Q: The target is an alpha/beta fold hydrolase from Salmonella enterica: MPYTTESSKIFYQTAGEGPLVVLLHGLLMRGQIWVENGLVQVLSRNFRVVYPDLLGHGFSDKSSDIKEYEAEQQAGIIAELIKSLGYGKAHIIGYSSGAWLATVMAQYYSNMVTSLVIGGWNIVNGLPEVSGRKLSFDMFMEFAMKTTPDLALSVCSTSEKGLRCYFNILREHNLMDNFLKTLKIPLMLWGGKADPYYNAMKKLASEFHAPFIIGSGNHITEILNPDVLSMEQINHFIFSCCSE

The starting design is a 93-residue minibinder: SEREEKLEELFPEIERVYEMFKRFQKELKDDPLEQKLFVFRSFKKYFNELREEFERISGGSDSELAKKIKKLLDETEKELDELLREYEKEAKQ

Predicted complex (target, then binder):
């Protein structure tokens, strides 16, 4: 059954059996990116992997109602997906805007998150600033056209309205002070050496004493074509969090 | 009809892609040649997919909407091919 049964229908696919791992893609992407990059194949050896299309993306609902995109609401959709698959907890892996949603899960649904892998994202500051202002959706789309035009071109008129809502929530959302200092969930950071987020992630990993998987890519290539070693290290981390 | 409904869904997408093409033609005017080629080759690839979808849906129909879509596809393809031809010629120099 590829869709959730709640009012906001989310398309998803699963592979493998075992403890649940949820994969949260970045903006403009779909759950299928995780199959294309090989991570589903690596993880499905030992886990049941679920990779939804997030709200406003792919085959999922593309509401233009910004209230449906609020951070807690989106995390609630993922929590309901976990429950609908028969689980009380899951490991959460997110990249870029999906990493943001993974932190939102840890904030509002911490009792449902077994471990957390945060890829290509500045947890503290979020989106980068340009000329003292947070990145706008139009600036993001210009960047996407230059770096991953195939993804940017796949945005249709109905998807654009929902993606703007998603982006605006992402842009305006702030983590609570001391979130990371009070976090009890095992955390791993993941990022490419050429990613503009690299230095921020390195600093956070050091401060929090979290493992940090350093890939060879930039912000885009790291998710599209991750190193095999990086994927195996993610798998090892998740596995280590399952055992007593 | 089912065919006409599918064409009505496709037309706005083709219009959107044409508008994006014109916007990025202007926005990338001063960008490096390699960047222009990378972007506009992706436009060409995606536009070919839209034409293939149109051919599948229309089945040779000559309805008013089908004619309108075909005209937009032909005009966009001409403009895009001319642009890519010029960039590729420039790259050989």
């Amino acid at each position: 059954m590829p869709y959730t049964t709640e009012s906001s229908k989310i398309f998803y696919q699963t592979a493998g059996e075992g403890p649940l791992v949820v994969l949260l893609h970045g903006l403009l992407m779909r759950g299928q990116i995780w199959v294309e990059n090989g991570l589903v194949q690596v993880l499905s050896r030992n886990f049941r992997v679920v990779y939804p299309d997030l709200l406003g993306h792919g085959f999922s609902d593309k509401s233009s109602d910004i209230k449906e995109y609020e951070a807690e609401q989106q995390a609630g959709i993922i929590a309901e997906l976990i429950k609908s698959l028969g689980y009380g907890k899951a490991h959460i892996i997110g990249y870029s805007s999906g990493a943001w949603l993974a932190t939102v899960m840890a904030q509002y649904y911490s009792n449902m998150v077994t471990s957390l892998v945060i890829g290509g994202w500045n947890i503290v500051n979020g989106l980068p600033e340009v000329s003292g202002r947070k990145l706008s959706f139009d600036m993001f789309m210009e960047f996407a056209m230059k770096t991953t035009p195939d993804l940017a071109l796949s945005v249709c008129s109905t998807s654009e309205k929902g993606l703007r809502c998603y982006f605006n929530i992402l842009r305006e959302h702030n983590l609570m002070d001391n979130f990371l200092k009070t976090l009890k969930i095992p955390l791993m950071l993941w990022g490419g050496k050429a990613d503009p987020y690299y230095n921020a992630m390195k600093k956070l990993a050091s401060e929090f004493h979290a493992p940090f998987i350093i890939g060879s890519g930039n912000h885009i290539t790291e998710i599209l074509n991750p190193d095999v070693l990086s994927m195996e290290q993610i798998n090892h981390f998740i596995f280590s969090c399952c055992s007593e | 009809s089912e065919r006409e409904e599918k064409l009505e869904e496709l037309f706005p997408e083709i219009e959107r892609v044409y508008e994006m093409f014109k916007r990025f033609q202007k926005e990338l005017k001063d960008d490096p040649l390699e960047q222009k080629l990378f972007v506009f080759r992706s436009f060409k690839k995606y536009f070919n997919e839209l034409r293939e979808e149109f051919e599948r849906i229309s089945g040779g129909s000559d309805s008013e909407l089908a004619k309108k879509i075909k005209k937009l596809l032909d005009e966009t393809e001409k403009e895009l091919d001319e642009l890519l031809r010029e960039y590729e010629k420039e790259a050989k120099q």

Where do they meet?

A: The binder's first two helices lie against a mostly helical stretch of the target, including hydrophobic Met145, Pro149 and Leu153 and charged Glu142, Lys146 and Asp150. All residues numbered above 100 here are the target's, and the rest are the binder's. Structures and outcomes alike are model predictions, with nothing measured.

Q: What does the swap F24Y do?

A: The model rates it more likely to bind, so it becomes the template, the best design so far. Tyr24 keeps Met145 but leaves Glu142, and Leu28 leaves Lys146. Glu27 also moves away from Glu142, which may ease repulsion between the two acids.

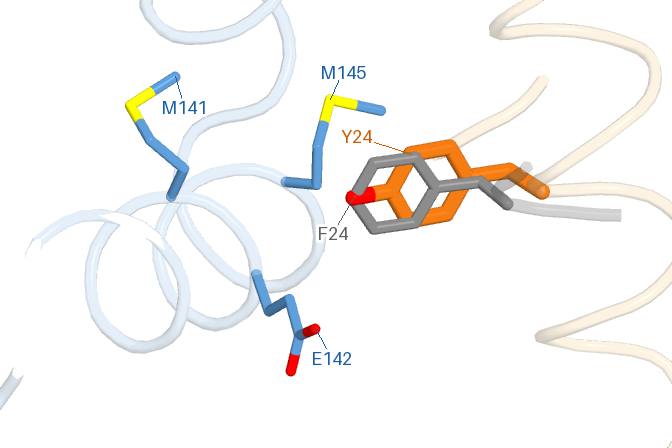
F24Y, with the old side chain gray, the new one orange, and target Met141, Glu142 and Met145 blue. Only one of the repeated predictions is pictured each time, with dashes for its possible hydrogen bonds; only those that persist from model to model count as bonds in the text.

Q: And F38W/S42N/Y46F?

A: Predicted binding becomes far less likely. No reliable pose emerges, so disruption of Phe38's packing against Pro149, or Ser42's hydrogen bond to Asp150, is only a guess.

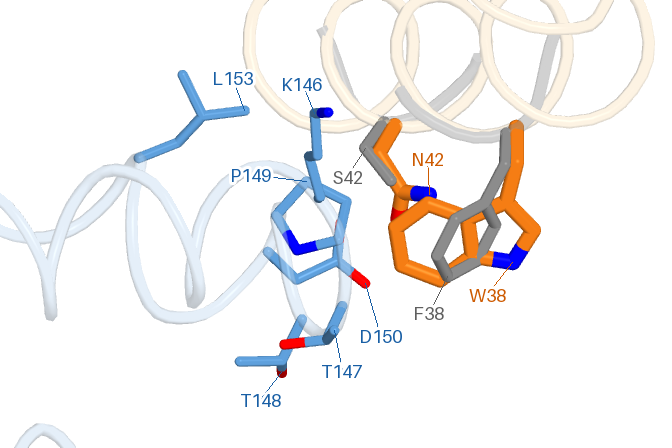
F38W/S42N on the template's pose, near target Thr147, Pro149 and Asp150.

Q: What about Y24M?

A: It is less likely to bind, by the model, so Tyr24 stays. Methionine still touches Met145, but Glu27 returns toward Glu142, perhaps outweighing the packing regained elsewhere.

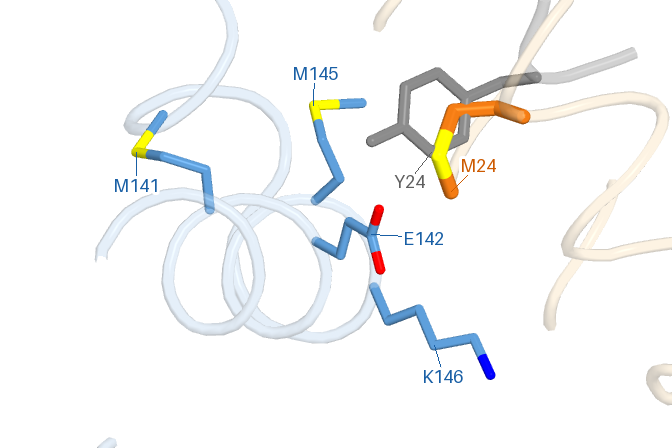
Y24M beside target Glu142, Met145 and Lys146.

Q: How does E13D/R23K fare?

A: This step raises the predicted chance of binding, and both swaps enter the template. Glu13 only grazed the target, whereas the shorter Asp13 rests against Cys156 and hydrogen-bonds to Ser157's backbone and side chain. Position 23 has no lasting contact either way, suggesting that Asp13 matters more, though neither swap is isolated.

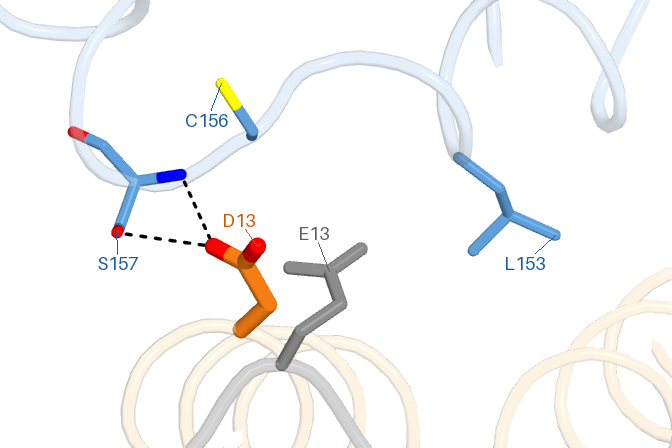
E13D beside target Leu153, Cys156 and Ser157.

Q: What follows from D13I/R16A/S42Y?

A: The model finds it far less likely to bind and cannot place it confidently. The replaced residues made hydrogen bonds to Ser157, Val155 and Asp150, plus Arg16's salt bridge to Glu160. Losing them together may be too costly.

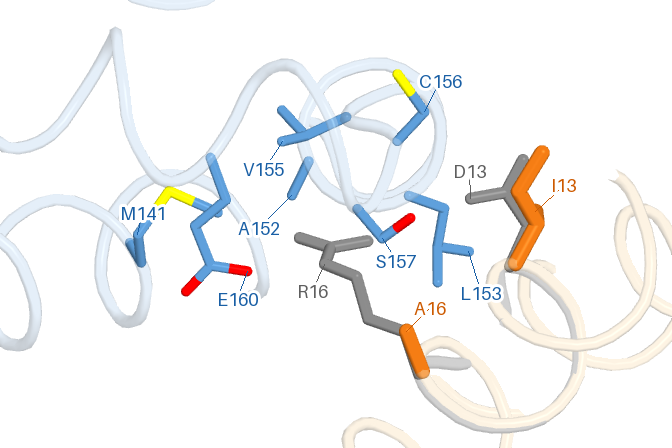
D13I/R16A on the template's pose, near target Val155, Ser157 and Glu160.

Q: And K6E/M20F/Y46K?

A: Binding is more likely, by the model, and all three carry forward. Position 6 has no stable contact, and Phe20 only brushes Leu153, where Met20 packed. Lys46 keeps tyrosine's packing and backbone hydrogen bond with Leu153 but loses Ser154. These contacts don't explain the gain.

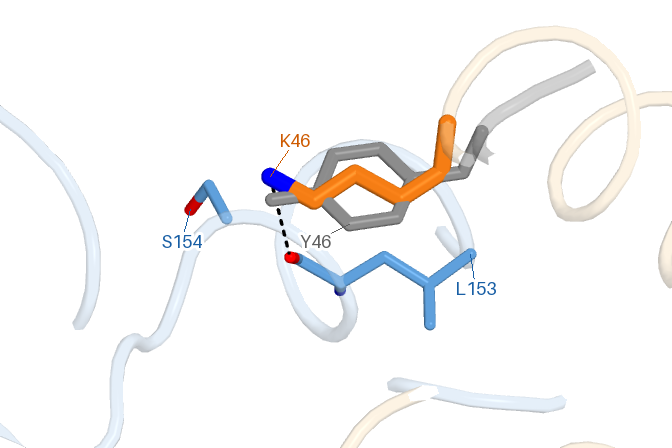
Y46K beside target Leu153 and Ser154.

Q: What does F43A do?

A: It lowers the modelled likelihood of binding. Phe43 spans Met145 and Leu153, while alanine's methyl group hardly reaches Leu153, probably leaving that hydrophobic patch poorly covered. Arg16 also loses Val155 and Ser157.

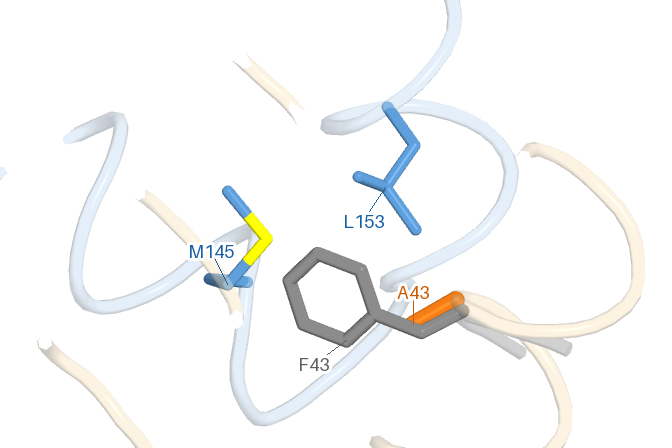
F43A beside target Met145 and Leu153.

Q: How about F20H/F38M?

A: The prediction is about level, and the template stands. Met38 covers Thr147 and Pro149 as phenylalanine did, suggesting that a ring is optional there. His20 makes no regular contact, and Asp31's salt bridge to Lys146 disappears without evident net cost.

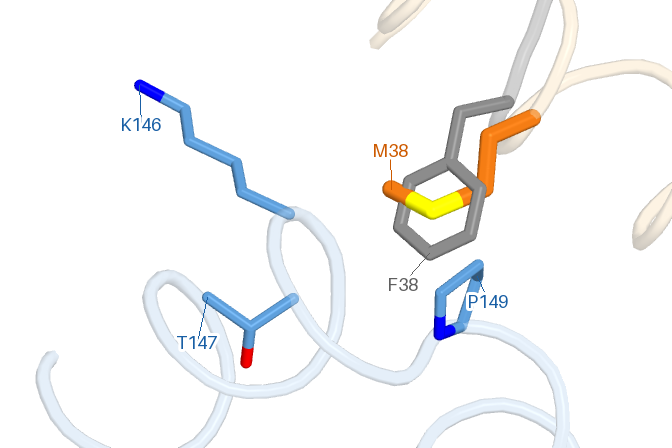
F38M beside target Lys146, Thr147 and Pro149.

Q: What happens with V17I/S42D/F43E/K45G?

A: This design is much less likely to bind in the model, with no dependable pose. It removes Lys45's salt bridge to Asp150, puts an acid near that same aspartate, and charges the position facing Met145 and Leu153. Any of these could hurt.

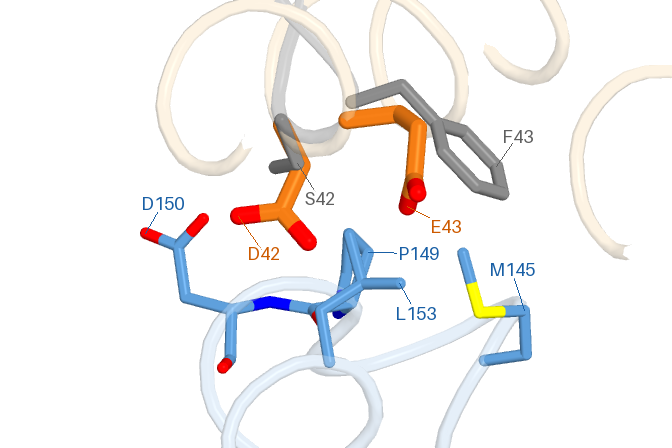
S42D/F43E on the template's pose, near target Met145, Asp150 and Leu153.

Q: And Q35M/F43Y?

A: The computed chance of binding falls sharply, and the pose is uncertain. Methionine cannot reproduce Gln35's hydrogen bond to the Lys146 backbone, and tyrosine may push a hydroxyl into Phe43's hydrophobic patch. This step cannot separate the two.

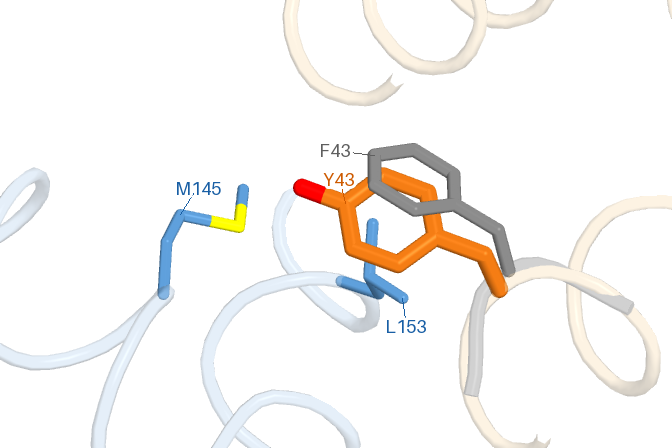
F43Y beside target Met145 and Leu153.

Q: Where does R16L/E19R/E27I/Q35L lead?

A: To a design the model considers more likely to bind, and a new template. Ile27 packs against Glu142, replacing an acid that probably repelled it. Leu16 keeps Val155 and Cys156 without arginine's polar bonds, Leu35 trades a backbone hydrogen bond for packing against Lys146, and Arg19 just grazes Glu160. Lys23 gains a salt bridge to Asp138, and Tyr24 regains Glu142. Less repulsion and more nonpolar contact plausibly help, but the credit belongs to the group.

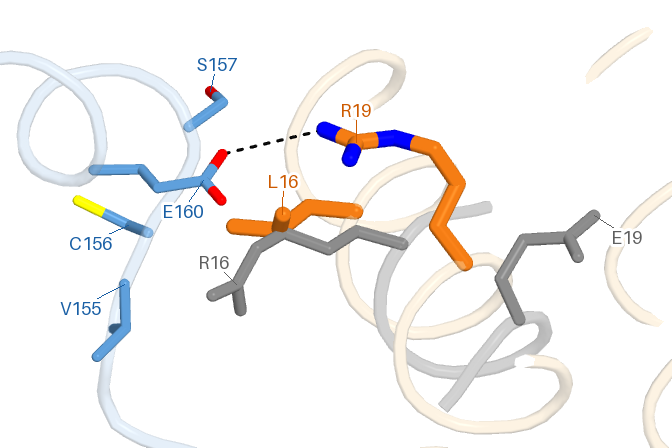
R16L/E19R beside target Val155, Cys156 and Glu160.

Q: What about Y24L/D31Q/K45N?

A: By the model, binding is far less likely. No trustworthy pose shows why, but the swaps remove the ring lying against Glu142 and Met145, along with the salt bridges to Lys146 and Asp150.

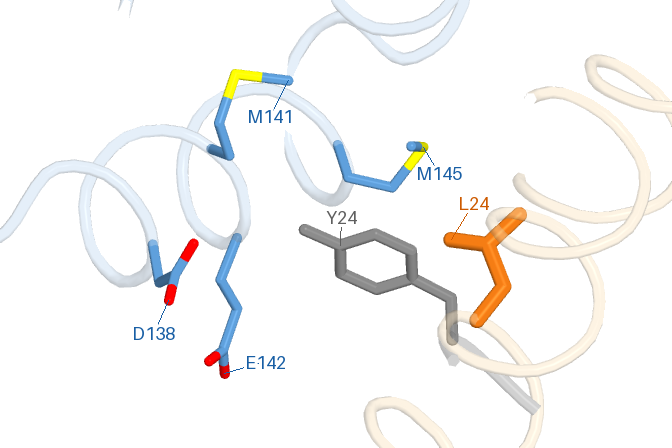
Y24L on the template's pose, near target Glu142 and Met145.

Q: And L16I/Y24R/D31N?

A: This too is predicted to be much less likely to bind, with no settled placement. Arginine may cover Met145 poorly, isoleucine's branching may fit Val155 and Cys156 differently, and neutral Asn31 cannot form the Lys146 salt bridge.

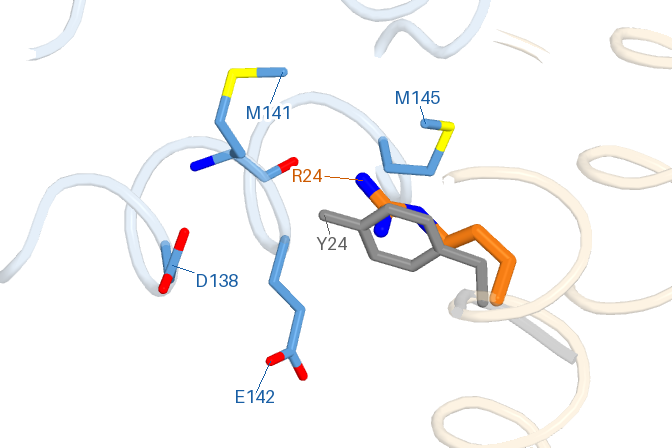
Y24R on the template's pose, near target Asp138, Glu142 and Met145.

Q: How does I27L/F43V do?

A: Its modelled chance of binding drops. Leu27 loses isoleucine's contact with Glu142, while Val43 keeps Leu153 but misses Met145. Lys46 also loses its backbone hydrogen bond. As with alanine, position 43 may be too small.

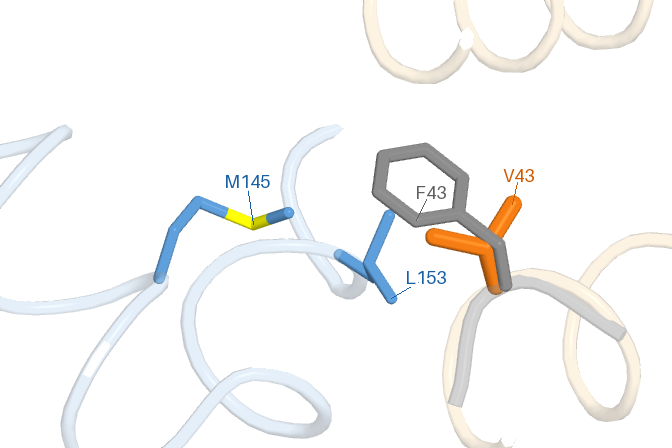
F43V beside target Met145 and Leu153.

Q: What does P12G change?

A: Binding is about as likely as before in the model, so Pro12 stays. Either residue only skims Ser157, and a new contact between Glu9 and Thr158 brings no clear benefit.

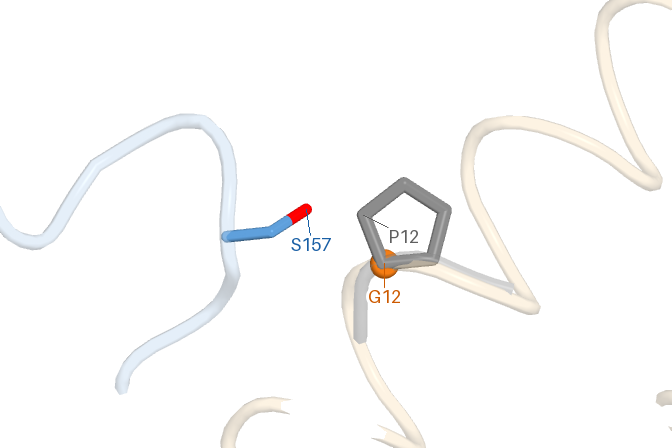
P12G beside target Ser157.

Q: And P12S/F20E/V39Y/S42E?

A: The model makes this far less likely to bind and offers no convincing pose. Glu20 replaces a ring that now packs against Met141, Tyr39 may crowd Met145 where valine fitted, and Glu42 may repel Asp150, serine's hydrogen-bond partner.

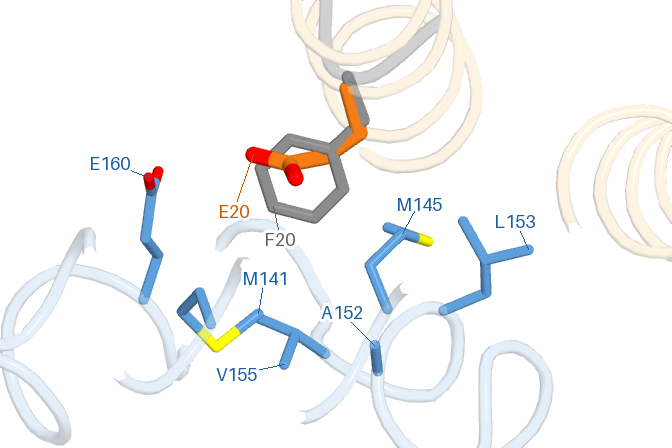
F20E on the template's pose, near target Met141, Met145 and Leu153.

Q: What comes of L16M/F20K/D31N/K45R?

A: The predicted likelihood of binding hardly moves, and the template stays. Met16 keeps Cys156 and exchanges Val155 for Ser157. Lys20 only brushes Met141, and the salt bridges to Lys146 and Asp138 vanish. Arg45 preserves the one to Asp150, which may help the design tolerate those losses.

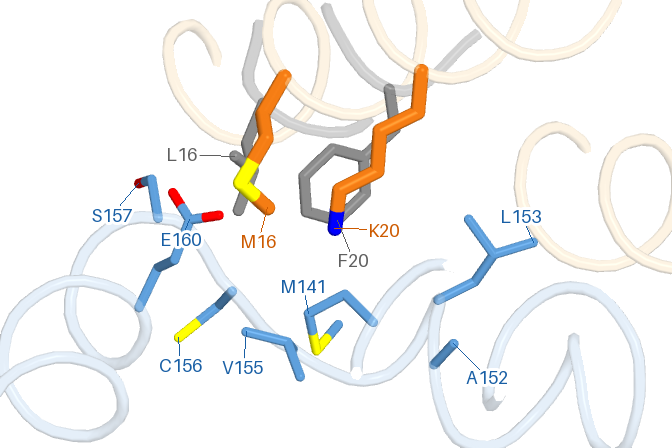
L16M/F20K beside target Met141, Val155, Cys156 and Ser157.

Q: Which design is best overall?

A: The one carrying K6E/E13D/R16L/E19R/M20F/R23K/F24Y/E27I/Q35L/Y46K. The model places it confidently and rates it far more likely to bind than the start.

Its sequence is: SEREEELEELFPDIELVYRFFKKYQKILKDDPLELKLFVFRSFKKKFNELREEFERISGGSDSELAKKIKKLLDETEKELDELLREYEKEAKQ

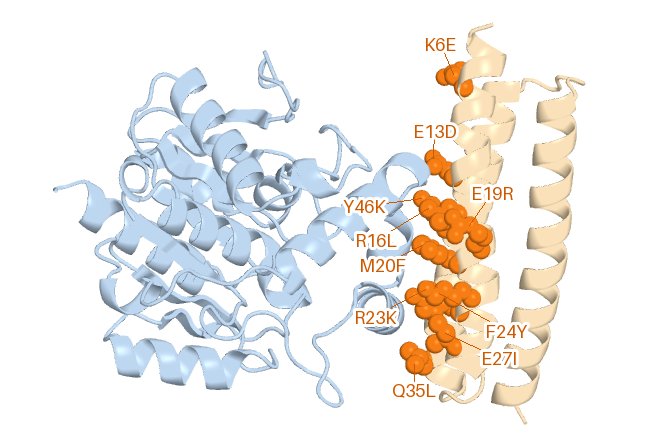
The final complex, with the target pale blue, the binder pale orange and side chains that differ from the start as orange spheres.

Q: What does this target want from a binder?

A: The predictions favor hydrophobic cover for Met145, Pro149 and Leu153, supplied by Tyr24, Phe38, Val39 and Phe43. Single swaps give the clearest evidence: tyrosine beats phenylalanine and methionine at 24, and phenylalanine beats alanine at 43.

Combined swaps suggest the rest: Asp13 to hydrogen-bond with Ser157, nonpolar side chains at 16, 27 and 35, and small, polar Ser42 plus a positive charge at 45 facing Asp150. Positions 12, 20 and 31 appear more forgiving, and 38 seems to accept methionine.

The predictions argue against shrinking Phe43 and, less directly, against making it more polar, enlarging Ser42, or placing acids next to the target's Glu142 or Asp150.